The target is a BLUF domain-containing protein from Pedobacter sp.

Target sequence: MLYYTVYLSDASSALNQEKNDILLDQLRLGDQGHDLSGMIACIKGVSIKGLKGLCIQVIEGPKYAVQEAITILELDPYRECEWIYSGETVFRNFSGLNSAYEYINLDVYPALGQIFELNLEALKLNPGLGAKVLISFLKKFLKDADR

Starting minibinder sequence: MSKKKKGNKTEKEKKDEELVDKVEEKLDEIFDKSDDDDNSDSSRVNRISALATIYQIYVEAVQ

All structures and effects on binding described here were predicted by computation, and none was measured.

The first trial, D28W+F31N+S49V+L51Y, was expected to hurt binding severely. In the starting design, binder Asp28 formed a salt bridge with target Lys140, Phe31 rested on target Lys140, Phe141 and Asp144, and Leu51 sat among target Ile56, Ile115, Leu118 and Phe137. The variant could not be placed reliably on the target. Losing a charge pair and an aromatic contact while crowding a hydrophobic site may explain this, and the start remained the working design.

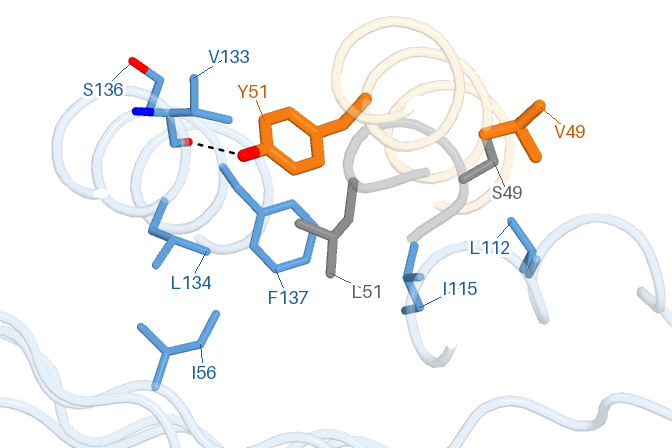
L51Y and S49V near target Ile56, Leu112, Ile115 and Phe137, with old side chains gray, new ones orange and target residues blue. The close-ups each come from a single predicted structure, whose polar contacts are dashed; the discussion ignores those that don't recur across predictions.

In trial 2, L27Y+V45M+A50V+Y58K was also expected to hurt greatly. Tyr58, on the binder's second helix, had hydrogen-bonded to the backbone of target Ala122, Leu123 and Asn126 while lying against Leu129 and Gly130. A flexible, charged lysine probably could not replace that ring and hydroxyl, although no dependable complex emerged to show it.

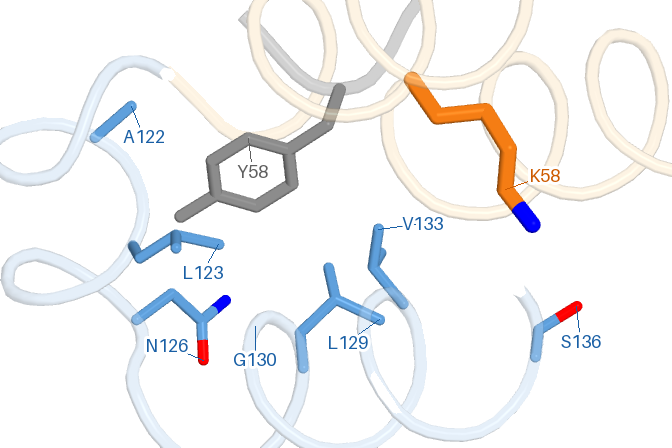
Y58K beside target Ala122, Leu123, Asn126, Leu129 and Gly130.

Trial 3, D16L+E24R+I54V+V59M, was expected to do considerable harm. On the binder's first helix, Leu16 still touched target Leu129 but lacked aspartate's hydrogen bond to Asn126, and Arg24 gave up the bond to target Ser136. Binder Val23 and Leu27 also lost hydrophobic contacts. A loosened first helix may have outweighed the new packing of Met59 against target Ala122.

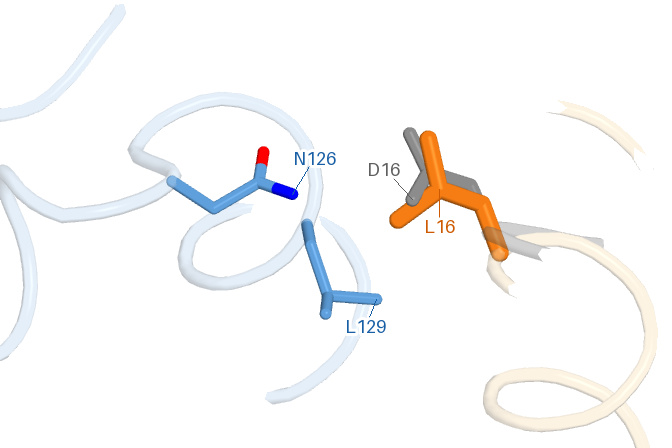
D16L with target Asn126 and Leu129.

D28S+F31A+A52G+Y58W, in trial 4, was expected to hurt badly and yielded no trustworthy binding arrangement. It removed the side chains at binder positions 28 and 31 that had met target Lys140, and put helix-weakening glycine opposite target Gln114. Tryptophan kept position 58 aromatic, but with more bulk and no hydroxyl. Any of these could have contributed.

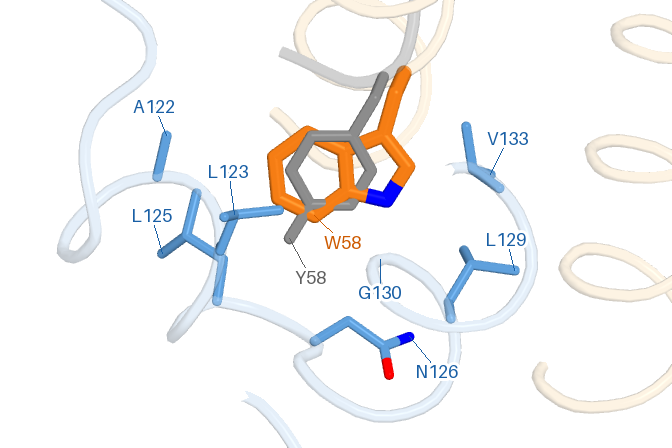
Y58W among target Ala122, Leu123, Leu125, Asn126 and Leu129.

Trial 5, V20L+E24D+S42E+Y55H, was expected to help, and it became the working design. Binder Val20 had touched only target Lys132, whereas the longer leucine also reached Leu129 and Val133. His55 preserved tyrosine's contacts with target Leu118 and Leu123, adding packing against Asn119 and a hydrogen bond to its backbone. Asp24 kept the bond to target Ser136, and Glu42 made no steady contact. Elsewhere, binder Asp38 gained a salt bridge with target Arg147. Wider hydrophobic coverage and new polar bonds were plausible contributors, but no mutation was tested alone.

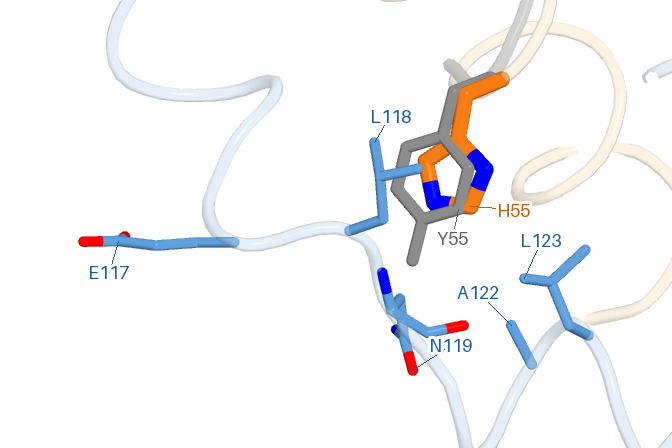
Y55H next to target Leu118, Asn119 and Leu123.

Against this design, D16V+F31I+R47W+H55M in trial 6 was expected to hurt substantially. Met55 retained the target leucines but lost Asn119, and Val16 could not hydrogen-bond to target Asn126. Ile31 reached only target Lys140. Trp47 spread over target Lys140, Phe141 and Asp144, but traded the salt bridge with Asp144 for a hydrogen bond. The added hydrophobic surface apparently did not repay these losses.

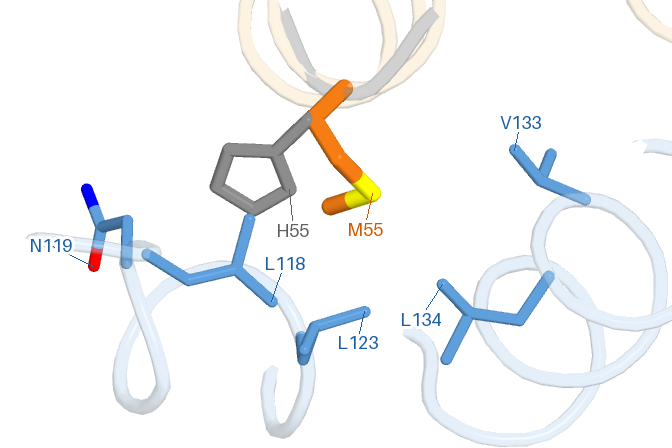
H55M with target Leu118, Asn119 and Leu123.

Trial 7 introduced D16P+A52I+Y58N+V62A, which was expected to hurt sharply. Binder Ile52 extended alanine's contact with target Gln114 to Leu112 and Ile115. However, the short Asn58 merely grazed the surface tyrosine had covered and made none of its backbone hydrogen bonds, while Ala62 lost target Leu125 and Pro16 lost target Asn126. The emptied tyrosine site was a likely cause.

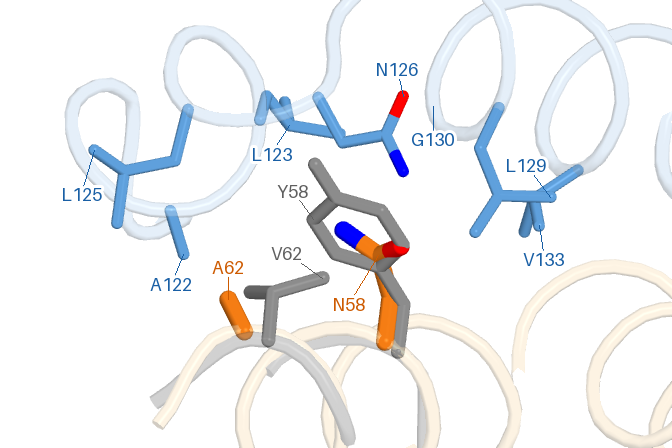
Y58N and V62A facing target Ala122, Leu123, Leu125 and Asn126.

K12R+L20D+R44K+R47Q came in trial 8 and was expected to hurt a great deal. Binder Asp20 formed a salt bridge with target Lys132 but abandoned Leu129 and Val133, probably a poor exchange beside a hydrophobic patch. Lys44 kept the salt bridge to target Glu102 without arginine's bond to the Tyr103 backbone. Neutral Gln47 hydrogen-bonded to target Asp144 in place of a charge pair, and Arg12 lost the bond to target Asn126.

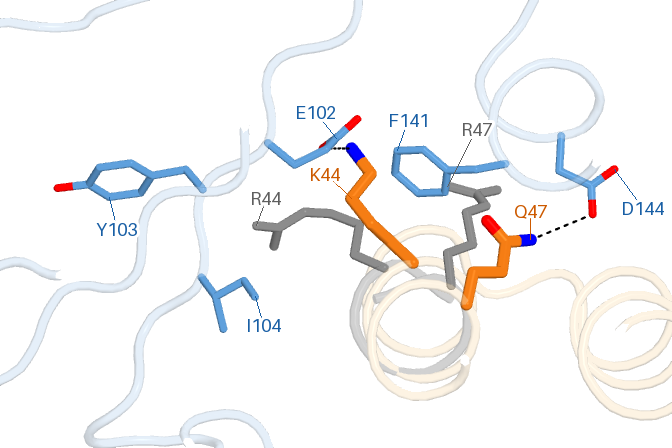
R47Q and R44K near target Glu102, Tyr103, Phe141 and Asp144.

For trial 9, D24H+R44W+A50V+V59I, the expected harm was large. Binder Trp44 lay against target Ile104 and Tyr109, leaving arginine's polar partners, Glu102 and Tyr103. Binder Ile48 also lost target Ile43, and Ile59 only brushed target Ala122. Because His24 and Val50 kept their predecessors' contacts, position 44 was the leading suspect, though not an isolated one.

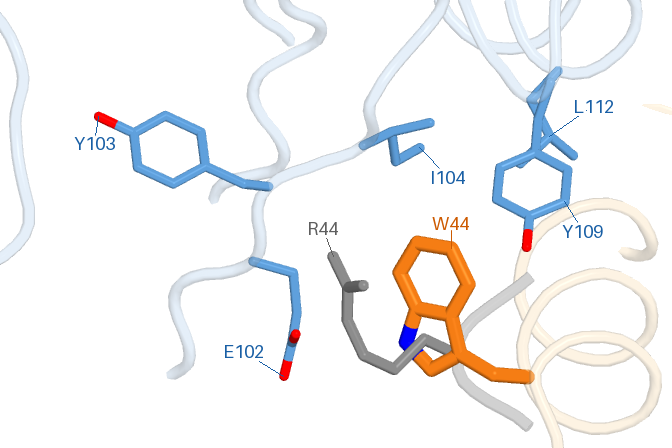
R44W with target Glu102, Tyr103, Ile104 and Tyr109.

Trial 10, D28R+S49H+A50P+Y58K, was expected to hurt severely, and its placement on the target was uncertain. Besides removing binder Tyr58 again, it put a positive charge where Asp28 had paired with target Lys140. Proline, which lacks a backbone amide hydrogen, may also have distorted the second helix where Ala50 had met target Phe137.

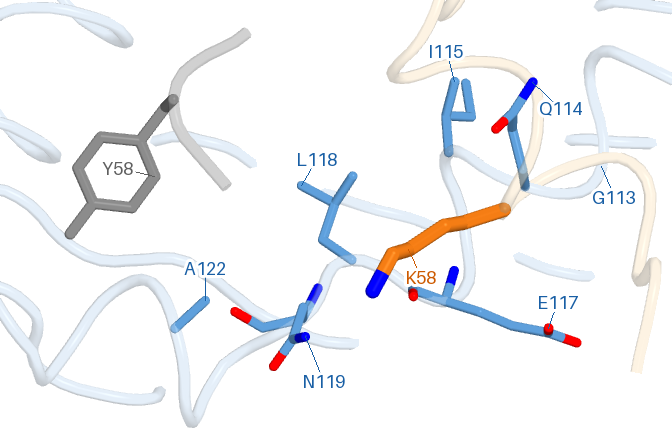
Y58K overlaid on the working design's pose, with target Gln114, Leu118, Asn119 and Ala122.

With K12M+R47T+I48A+L51A, trial 11 was expected to hurt heavily. Binder Ile48 had nestled against target Ile43, Glu102 and Ile104, and Leu51 against target Ile56 and Phe137. Alanines would probably leave this largely hydrophobic area underfilled, and Thr47 could not form a salt bridge with target Asp144. No convincing complex was predicted.

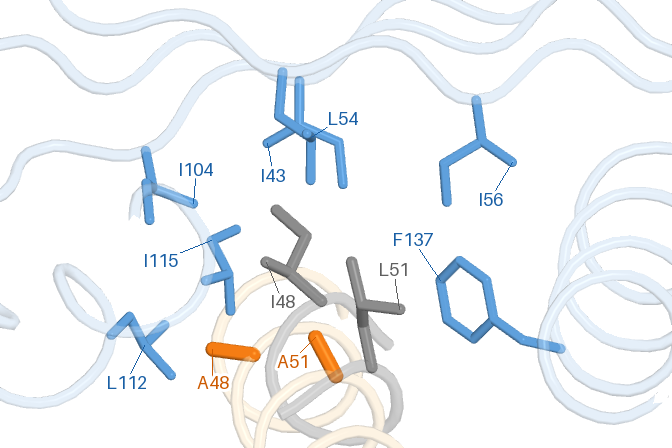
I48A and L51A overlaid on the working design's pose, near target Ile43, Ile56, Ile104 and Phe137.

Trial 12, D16Y+L20V+D41L+R47V, was likewise expected to hurt greatly. It replaced the binder aspartate bonded to target Asn126, shortened residue 20 and removed the charge facing target Asp144. Val20 had been compatible with binding in the starting model, so that reversal seemed unlikely to be the whole cause. Without a reliable structure, the new contacts were unknown.

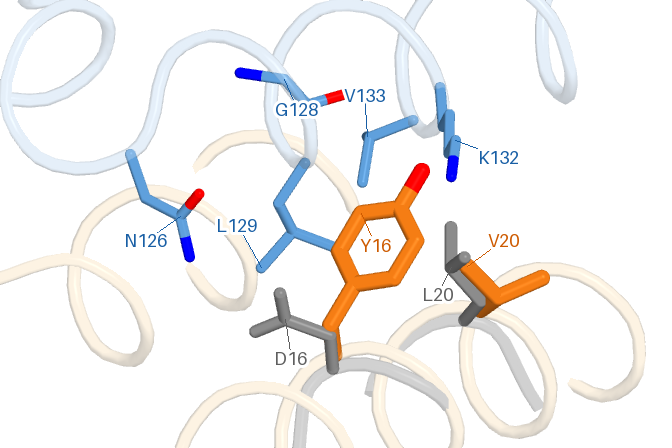
D16Y and L20V overlaid on the working design's pose, beside target Asn126, Leu129, Lys132 and Val133.

In trial 13, L20K+F31L+R44P+L51W was expected to do major harm. Binder Trp51 touched more than leucine had, adding target Ile115, Leu118 and Leu134. Meanwhile, Lys20 lost target Leu129 and Val133, Leu31 lost target Phe141 and Asp144, and Pro44 lost arginine's polar bonds. Broader contact at one position did not rescue the set, and whether tryptophan itself was useful remained unresolved.

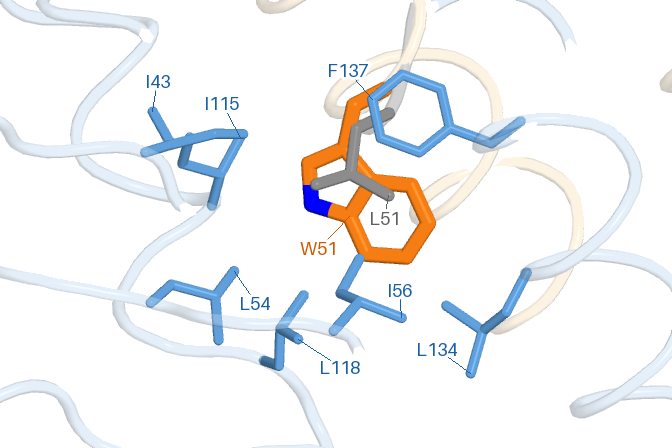
L51W surrounded by target Ile56, Ile115, Leu118, Leu134 and Phe137.

D37L+V45A+R47K+I54V, in trial 14, was expected to help and was carried into the working design. Binder Lys47 kept the salt bridge with target Asp144, despite lying near the like-charged Arg147. Ala45 still met target Tyr109 but no longer Leu112, Val54 still met target Val133, and Leu37 in the loop had no steady partner. Binder Glu42 gained packing and a backbone hydrogen bond with target Tyr109, and Leu51 regained target Ile115. Smaller side chains may have let the second helix settle differently. Yet binder Lys12 and Asp16 lost their bonds to target Asn126, and Asp38 its bridge to target Arg147, so the contacts did not fully explain the gain.

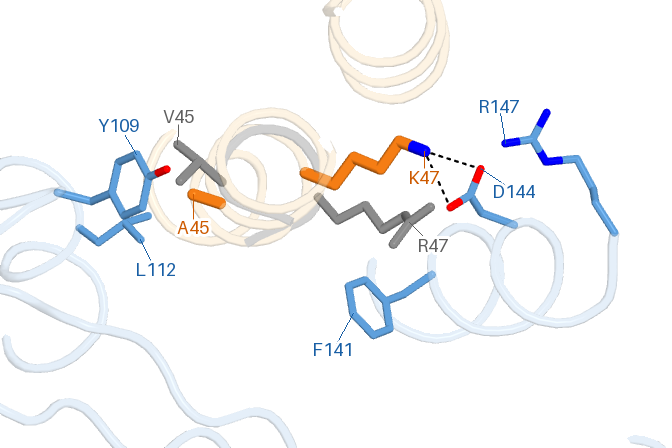
R47K and V45A with target Tyr109, Leu112, Asp144 and Arg147.

Trial 15 added L20A+D41N+I48N+L51W to that design and was expected to hurt badly, leaving no well-defined complex. Polar asparagine replaced the binder isoleucine lying against target Ile43, Glu102 and Phe141, and Ala20 was probably too short to span target Leu129 and Val133. The bulk of Trp51 may have added strain.

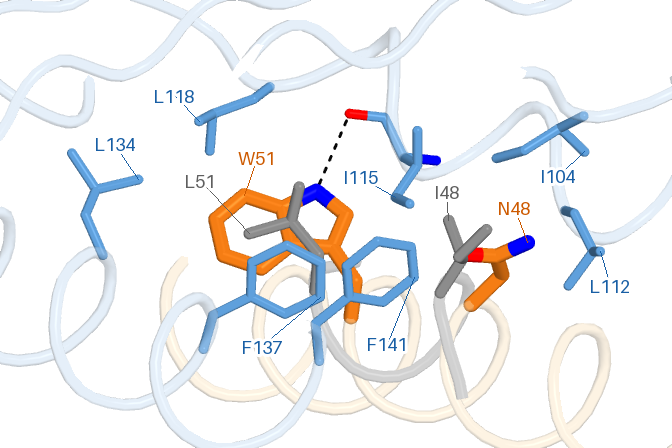
L51W and I48N overlaid on the working design's pose, near target Ile104, Ile115, Phe137 and Phe141.

Trial 16, L27D+K47R+L51I+Q63V, was expected to hurt severely and could not be positioned with confidence. Aspartate brought a charge to where binder Leu27 had covered target Ser136, Phe137 and Lys140, and isoleucine changed the branching at position 51. Both seemed likelier causes than Arg47, which earlier working designs had carried, or the change at the peripheral Gln63.

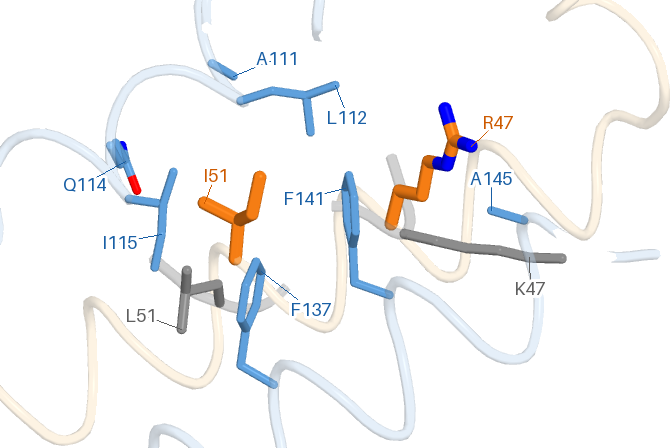
L51I and K47R overlaid on the working design's pose, with target Leu112, Ile115, Phe137 and Phe141.

The best design came from trial 14 and combined V20L+E24D+S42E+Y55H with D37L+V45A+R47K+I54V. Together these mutations were expected to help greatly relative to the start, and the interface was predicted with confidence.

Final sequence: MSKKKKGNKTEKEKKDEELLDKVDEKLDEIFDKSDDLDNSDESRANKISALATVHQIYVEAVQ

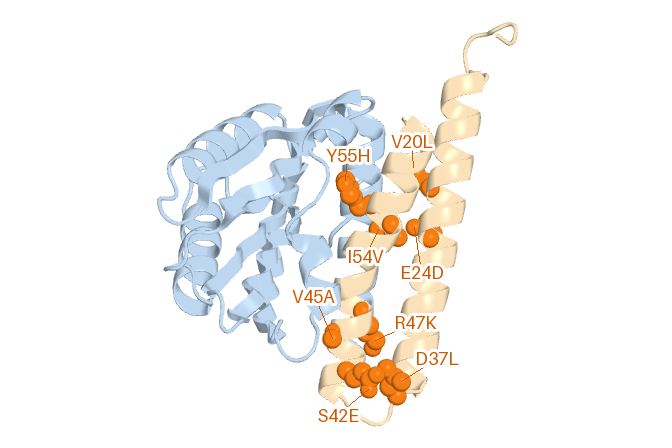
The whole final complex, with the target pale blue, the binder pale orange and side chains that differ from the start as orange spheres.

The predictions favored a binder whose two helices covered the target's hydrophobic surface with well-fitting side chains. On the first helix, that meant leucine at 20 over target Leu129 and Val133, leucine at 27 against target Phe137, and phenylalanine at 31 reaching target Phe141. On the second, it meant isoleucine at 48 by target Ile43, leucine at 51 among target Ile56, Ile115 and Phe137, and tyrosine at 58 to combine packing with hydrogen bonds to the target backbone. Small side chains sufficed at 45, 50, 52 and 54.

Around that core, the favored binder offered polar partners: Asp24 for target Ser136, Asp28 for target Lys140, a positive residue at 47 for target Asp144, and His55 for the backbone of target Asn119. It also kept Arg44, although this residue ended up against target Phe141 without its earlier salt bridge.

The predictions disfavored sets that put charged, polar or very small residues at binder positions 20, 27, 31 or 48, replaced Leu51 or Tyr58, removed the charge pairs at 28 or 47, or placed proline in a helix. Because the mutations always came in groups, these preferences remained inferences about the individual positions.